The binder covers a mixed surface of strands and loops on the UPF0301 protein A2Z12_09195, from unclassified Actinomycetota, where nonpolar side chains lie among acidic ones.

The target: MSLLGSLLVASPTMRDANFAGTVVLVCAHEQEGALGVVLNRPTELPVAEHLPEWSGRVAPPAVVFVGGPMQVEVAIAIATTAGDVAEWTAVVGDAGIIDVSSVPADASIARARVFAGYAGWDAAQLEAEVIAGDWLVVPATRDDPFDPDPAGLRRRVLARQTDNTRFYTSFPDDPRLN

The starting design, a 78-residue helical minibinder: SLIVILEAMSVLERLREELRRLRREIRETDSPEERRRLEELKSEYIRYYLMFKRGVDRFGDSDELLERSVDFYRRFLQ

A model of the two together, with the target as the first chain:
């Protein structure tokens, strides 16, 4: 079972502050573990000030996003590319993952979103969390990683689903997670 | 070529060996701070394994691109 290219929508009962209210894109899923980025936690850190070579490449809002709690000093991008970039691997449609520090200066990047840190799962961990009901699994679209309104993303993703999943669009978040 | 593919599989096996060692060390450590350090390192090795394996699957027919990927991860493993 591979969840590559899926969205993980945090259950309303998610208590981990790193993930409550989040929508996570699964960027890799193998036997040794999984990797994802949180799509709906923008910061106030402008890309132009912190990663100036990426300033013209990022989709609005042009800020760094929090990708997750692991290795927050590592910058990861989800990007579309017009050519073969060796460090780029496809995730959903023409959107793929790339380590910002590995990108050649001449890489052809059409649009991007930059994340500080990521969500990581050890072997079998993501599968167990899905079985336990921690995440609703929804297919991603190629545009989801670049959504210009991250605050509304969770609601819109849930509204795309069947009647059973729409229940989550109205569930209040636990206020203690602020 | 077969040689480059075998080199790539050797790198994957080394990453898996390091992950097994880290998982064991995390189970055995009593220190919360050392556990946090080992968990961070484990997360880094998992990320490199996932990215490298995806690269092997993508570039298996291109010796030049695969060799660059193999070289990068060999240096990381040193």
């Amino acid at each position: 079972m591979s969840l590559l290219g899926s969205l993980l929508v945090a259950s309303p009962t998610m208590r981990d502050a790193n993930f409550a209210g989040t929508v996570v894109l699964v960027c890799a899923h193998e036997q040794e573990g999984a990797l994802g980025v949180v799509l709906n936690r923008p910061t106030e850190l402008p890309v132009a000030e912190h990663l100036p070579e990426w300033s013209g490449r990022v989709a609005p809002p042009a800020v760094v996003f929090v990708g997750g709690p692991m290795q927050v000093e590592v910058a990861i991008a989800i990007a579309t590319t017009a050519g073969d970039v060796a460090e780029w691997t496809a995730v959903v449609g023409d959107a793929g993952i790339i380590d910002v520090s590995s990108v050649p200066a001449d890489a052809s990047i059409a649009r991007a979103r930059v994340f500080a840190g990521y969500a990581g799962w050890d072997a079998a961990q993501l599968e167990a969390e899905v079985i336990a009901g921690d995440w609703l699994v929804v297919p991603a679209t190629r545009d989801d990683p670049f959504d210009p309104d991250p605050a509304g993303l969770r609601r819109r993703v849930l509204a795309r689903q069947t009647d059973n999943t729409r229940f989550y669009t109205s569930f209040p978040d636990d206020p203690r997670l602020n | 070529s077969l040689i480059v593919i075998l080199e790539a599989m050797s790198v994957l096996e080394r990453l898996r060996e390091e992950l097994r060692r880290l998982r064991r060390e995390i189970r055995e450590t009593d220190s919360p701070e050392e556990r946090r350090r080992l968990e961070e390192l484990k997360s880094e090795y998992i990320r490199y394994y996932l990215m490298f394996k995806r690269g092997v699957d993508r570039f298996g027919d291109s010796d030049e691109l695969l060799e660059r990927s193999v070289d990068f991860y060999r240096r990381f493993l040193q």

The binder's second helix makes most of the contacts, reaching the target's Ala28, Leu35 and Tyr118, while its first helix meets the target's Glu32 and Asp122. All structures and binding outcomes here are computed estimates, and none has been measured.

Problem. Does lysine in place of the binder's Arg47 affect predicted binding?

Solution. It doesn't appear to. On the second helix, lysine still touches the target's Leu35 and Tyr118 and hydrogen-bonds to Gln71. It gives up the target's Val74 and a salt bridge to Asp99, which therefore seem dispensable. The working design, our best so far, keeps arginine.

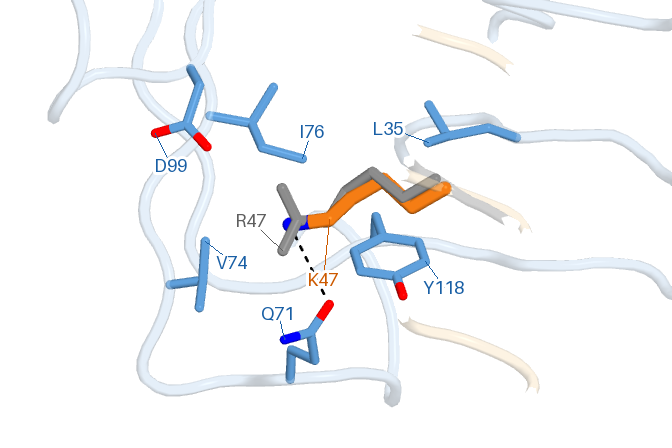
Lysine (orange) replaces Arg47 (gray) near the target's Leu35, Gln71, Asp99 and Tyr118 (blue). These views use one predicted model apiece and draw its polar contacts as dashes; the text goes by what most predictions agree on, which may be fewer bonds.

Problem. Is the mutant with isoleucine in place of Ser43 and aspartate in place of Tyr49 predicted to be a stronger binder?

Solution. No, far weaker, and it cannot be placed reliably. Both mutations lie on the second helix, where serine hydrogen-bonds to the target's Tyr118 and tyrosine rests against its Glu32. Losing the serine hydroxyl could hurt, as could setting one acid beside another.

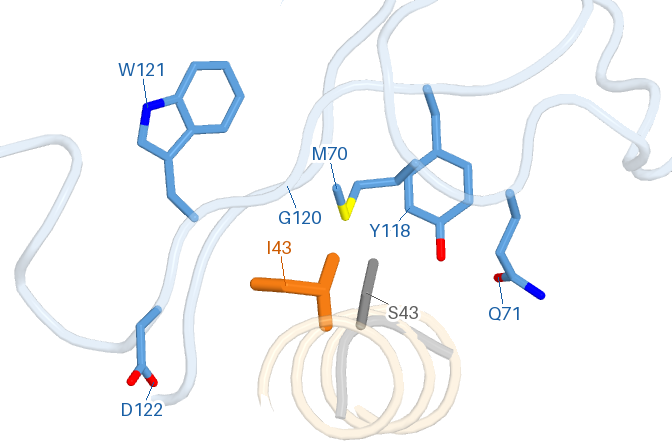
Isoleucine replaces Ser43 near the target's Met70, Gln71 and Tyr118.

Problem. With lysines in place of Glu44 and Phe72, is the mutant expected to bind less well?

Solution. No, better, and it becomes the working design. Position 44, on the second helix, touches the target's Gln71 as before. On the third helix, where phenylalanine has no lasting contact, Lys72 forms a salt bridge with the target's Glu87 and a hydrogen bond with Ser102. These bonds plausibly help, though either mutation could be responsible.

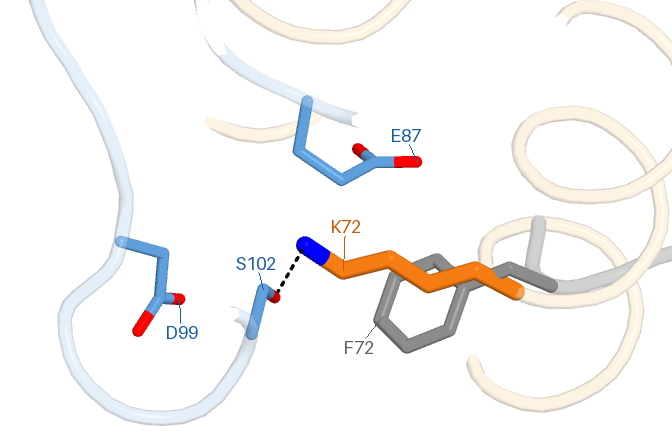
Lysine replaces Phe72 near the target's Glu87, Asp99 and Ser102.

Problem. Does leucine in place of Arg58 give better predicted affinity?

Solution. No, poorer. This second-helix arginine pairs with the target's Asp84 and hydrogen-bonds to the loop backbone at Val85 and Trp88. Leucine can do neither and touches only the target's Thr89, while the binder's Phe59 leaves the target's Ala86. In this design, leucine apparently offers too little in return.

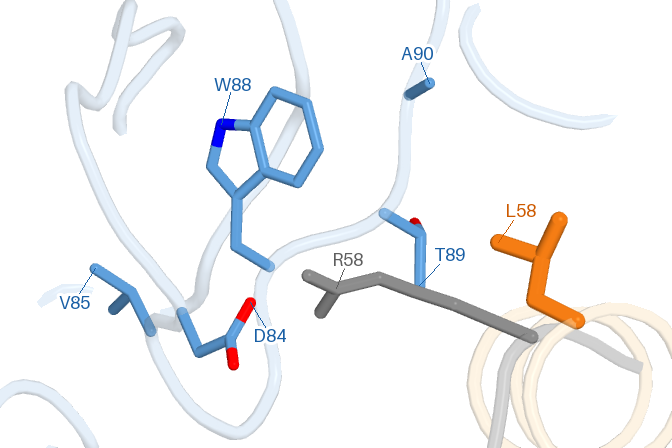
Leucine replaces Arg58 near the target's Asp84, Trp88 and Thr89.

Problem. In which direction do aspartate in place of Ser43 and tyrosine in place of Lys72 push computed binding?

Solution. Downward. Aspartate meets the target's Met70 and keeps the backbone hydrogen bond to Tyr118, but loses the side-chain one. Tyrosine merely leans on the target's Ser102, without lysine's hydrogen bond or its salt bridge to Glu87. Either loss might explain the drop.

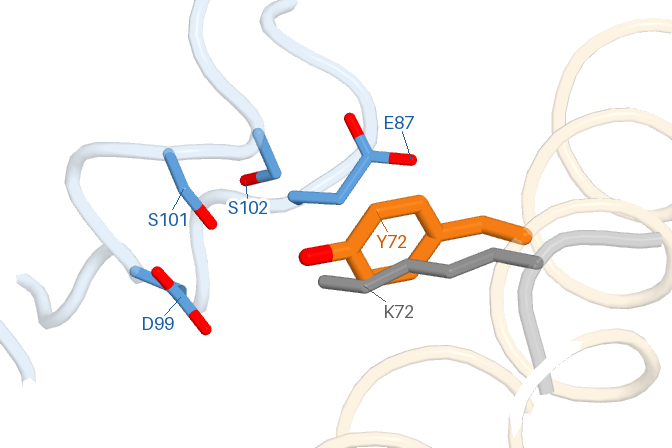
Tyrosine replaces Lys72 near the target's Glu87, Ser101 and Ser102.

Problem. Is it true that proline in place of Arg47 and methionine in place of Arg58 would leave binding unaffected?

Solution. No, predicted binding drops steeply. Of the arginines' target partners, proline retains only Tyr118 and methionine only Thr89, with no polar bonds. Proline may also distort the second helix, though its share of the damage is unknown.

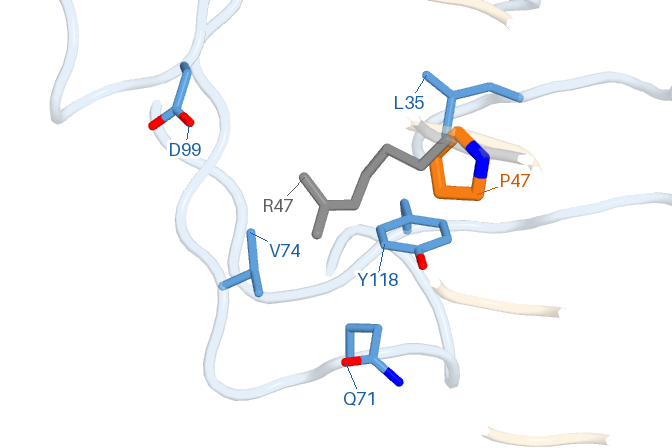
Proline replaces Arg47 near the target's Leu35, Gln71 and Tyr118.

Problem. Does arginine in place of Ile46 alter modelled binding?

Solution. Apparently not, so isoleucine stays. From the second helix, isoleucine touches the target's Gly33 and Asp122; arginine forms a salt bridge with Asp122 and bonds to the backbone of Trp121. The binder's Ser43 and Arg47 meanwhile lose hydrogen bonds to the target's Tyr118, perhaps cancelling the gain.

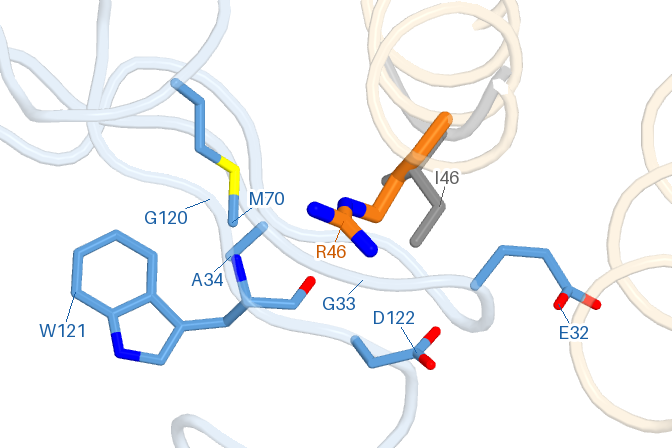
Arginine replaces Ile46 near the target's Gly33, Trp121 and Asp122.

Problem. Is the mutant with tyrosine in place of Arg54 a stronger binder?

Solution. No, it is predicted to be equivalent, and arginine stays. Both side chains reach from the second helix to the target's Leu4 and Thr89. Tyrosine adds the target's Ala28 and Glu30 and trades backbone hydrogen bonds at Cys27 and Ala90 for His29, seemingly an even exchange.

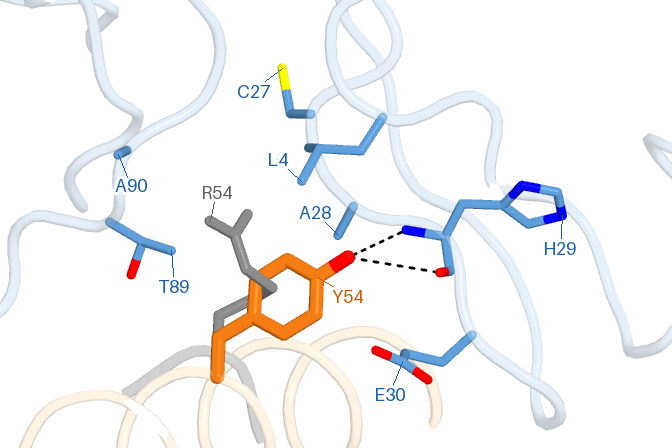
Tyrosine replaces Arg54 near the target's Leu4, His29 and Thr89.

Problem. With histidine in place of Lys53 and tyrosine in place of Lys72, is the mutant expected to bind less well?

Solution. Yes, far less well. Tyrosine again forfeits the salt bridge to the target's Glu87, and the binder's Arg58 loses its bridge to the target's Asp84. Histidine, on the second helix, still touches the target's Glu30, but being mostly uncharged may suit that acid less than lysine does.

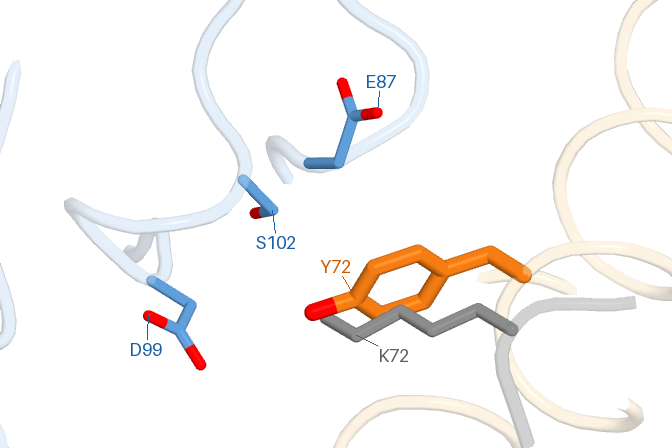
Tyrosine replaces Lys72 near the target's Glu87, Asp99 and Ser102.

Problem. Do lysine in place of Ile46 and valine in place of Arg58 give better computed affinity?

Solution. No, much poorer. The original residues touch the target's Gly33, Asp122 and the loop around Trp88. With no trustworthy model of the mutant complex, contacts cannot tell us what fails.

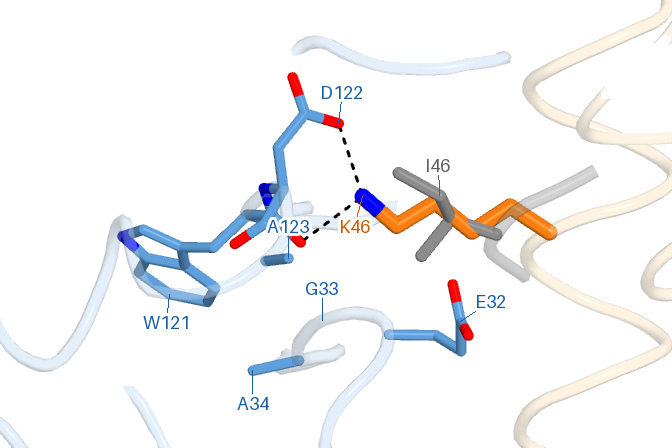
Lysine replaces Ile46 near the target's Gly33, Trp121 and Asp122.

Problem. Which way do asparagine in place of Lys53 and histidine in place of Arg58 push predicted binding?

Solution. Sharply downward, leaving the binder's position uncertain. The mutations remove positive charge beside the target's Glu30 and Asp84, so weaker electrostatic attraction is one possible cause.

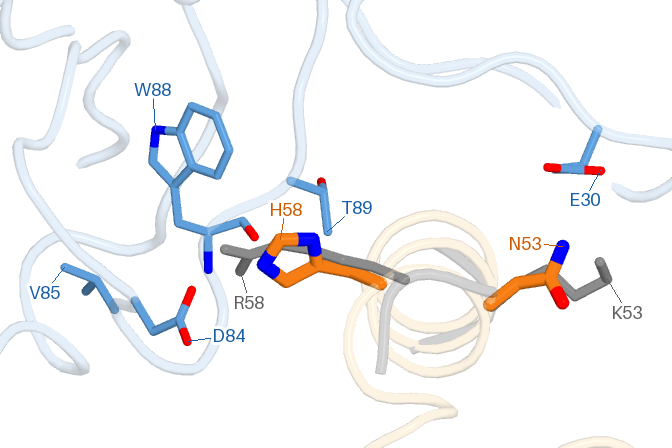
Asparagine replaces Lys53 and histidine replaces Arg58 near the target's Glu30 and Asp84, with the mutant overlaid on the working design's pose.

Problem. Would lysine in place of Leu19 and tyrosine in place of Lys53 leave binding unaffected?

Solution. No, modelled binding falls a long way. On the first helix, Lys19 turns simple contact with the target's Glu32 into salt bridges to Glu32 and Asp122, but the binder's Arg23 loses its own bonds to that glutamate. Tyrosine only grazes the target's Glu30, where lysine rests against it. New salt bridges may be worth little when they displace existing ones.

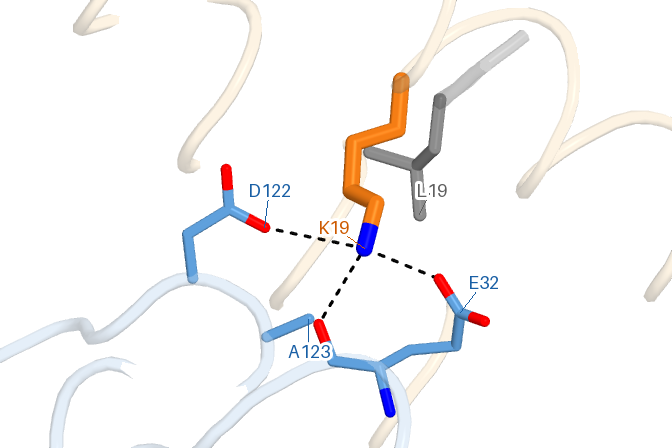
Lysine replaces Leu19 near the target's Glu32, Asp122 and Ala123.

Problem. Do valine in place of Leu50 and isoleucine in place of Gly55 affect how the binder binds?

Solution. They seem to: predicted binding improves, and both second-helix mutations join the working design. Valine keeps leucine's contacts with the target's strand residues Ala28, Glu30, Gly33 and Leu35, losing Ala34. Where glycine hardly reaches the target, isoleucine lies against its Glu87, which also gains a hydrogen bond from the binder's Ser69. Fuller coverage of that loop may be the benefit, but neither mutation is tested alone.

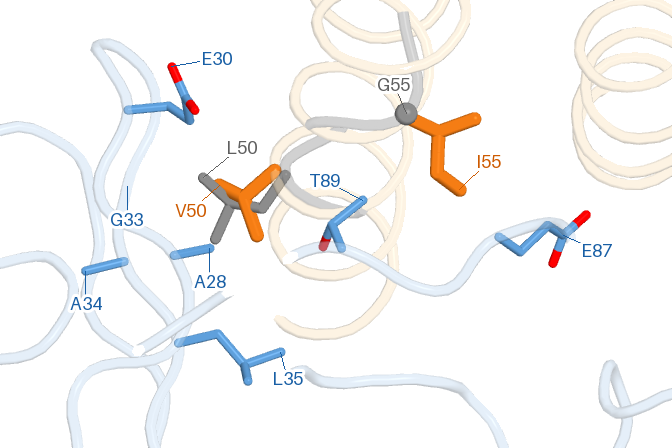
Valine replaces Leu50 and isoleucine replaces Gly55 near the target's Ala28, Leu35 and Glu87.

Problem. Is the mutant with lysine in place of Arg23 predicted to be stronger?

Solution. No, equivalent, so arginine remains. Lysine preserves this first-helix salt bridge to the target's Glu32, but loses the bond to its backbone and the bridge to Asp122. A positive charge here may be enough.

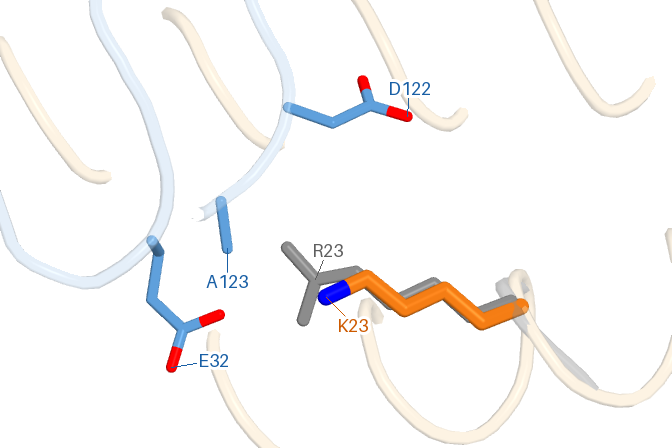
Lysine replaces Arg23 near the target's Glu32 and Asp122.

Problem. Does the mutant with tryptophan in place of Lys42 bind less well?

Solution. No, it is predicted to bind just as well, and lysine stays. On the second helix, tryptophan swaps the salt bridge to the target's Asp122 for a hydrogen bond and spreads over Met70 and Trp121. That broader contact may offset the lost charge.

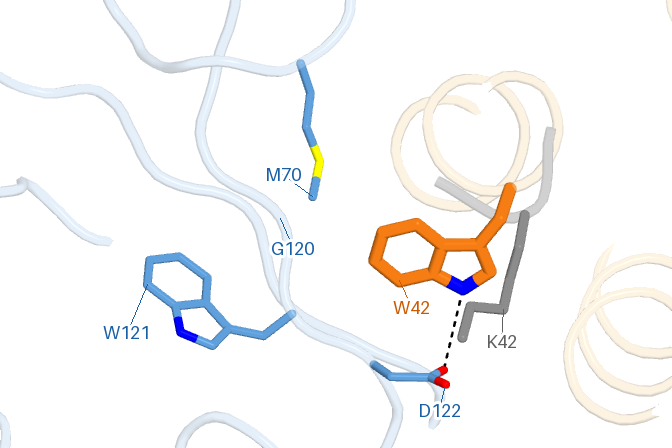
Tryptophan replaces Lys42 near the target's Met70, Trp121 and Asp122.

Problem. Do tyrosine in place of Arg23 and serine in place of Lys53 give better expected affinity?

Solution. No, far poorer, and no dependable arrangement of the complex emerges. The target's Glu30, Glu32 and Asp122 all lose a positively charged neighbour, which could account for the result.

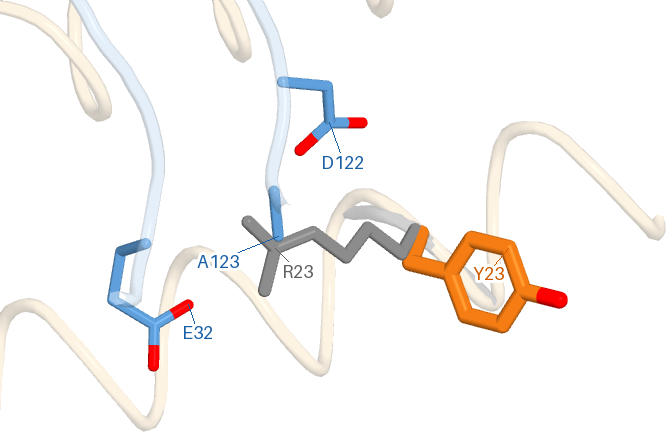
Tyrosine replaces Arg23 near the target's Glu32 and Asp122, with the mutant overlaid on the working design's pose.

Problem. In which direction does valine in place of Arg58 push predicted binding?

Solution. Upward, and valine enters the working design. It touches only the target's Thr89, giving up Asp84 and Trp88, while the binder's Tyr49 gains contact with the target's Glu30. These contacts do not readily explain the improvement. The earlier replacements of Arg58, including valine paired with Lys46, all fare worse but lack Val50 and Ile55, so the surroundings may decide what fits here.

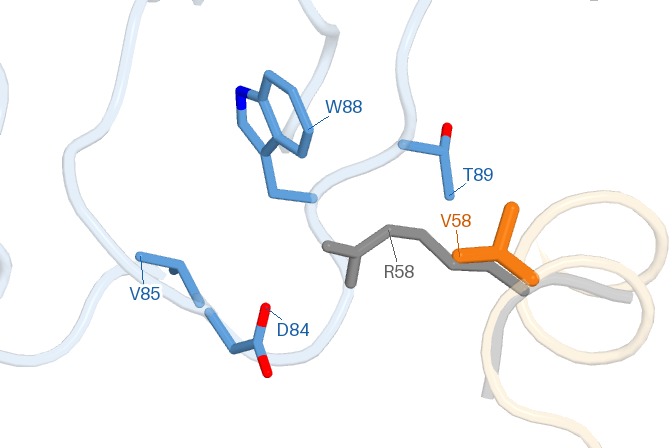
Valine replaces Arg58 near the target's Asp84, Trp88 and Thr89.

The best design overall carries Lys44, Val50, Ile55, Val58 and Lys72. Its interface is modelled with confidence, and it is predicted to bind far better than the starting design.

Its sequence: SLIVILEAMSVLERLREELRRLRREIRETDSPEERRRLEELKSKYIRYYVMFKRIVDVFGDSDELLERSVDKYRRFLQ

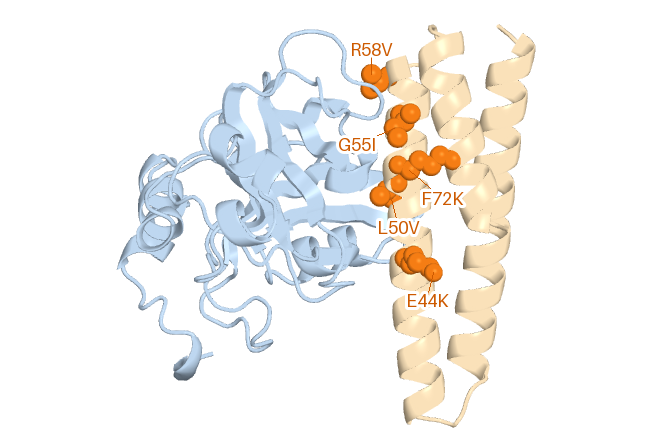
The final complex shows the target in pale blue and the binder in pale orange, with side chains that differ from the start as orange spheres.

What, then, does this target want? The predictions favor a second helix that lays nonpolar side chains, Val50 and Met51, over the target's strands, with Ser43 and a long basic residue at 47 addressing the target's Tyr118 and Gln71. Around that core they favor positive charge: binder position 23 by the target's Glu32, 53 by its Glu30, and 72 by its Glu87. The target loop bearing Glu87 also appears to suit isoleucine at binder position 55 and, with Val50 and Ile55 present, valine at 58. Binder positions 42, 46 and 54 accept the large alternatives tried, without gain.

The predictions argue against proline in the second helix and against giving up the binder's Ser43, Lys53 or Lys72. Every mutant lacking Lys53 fares far worse, although each of these warnings rests on paired mutations.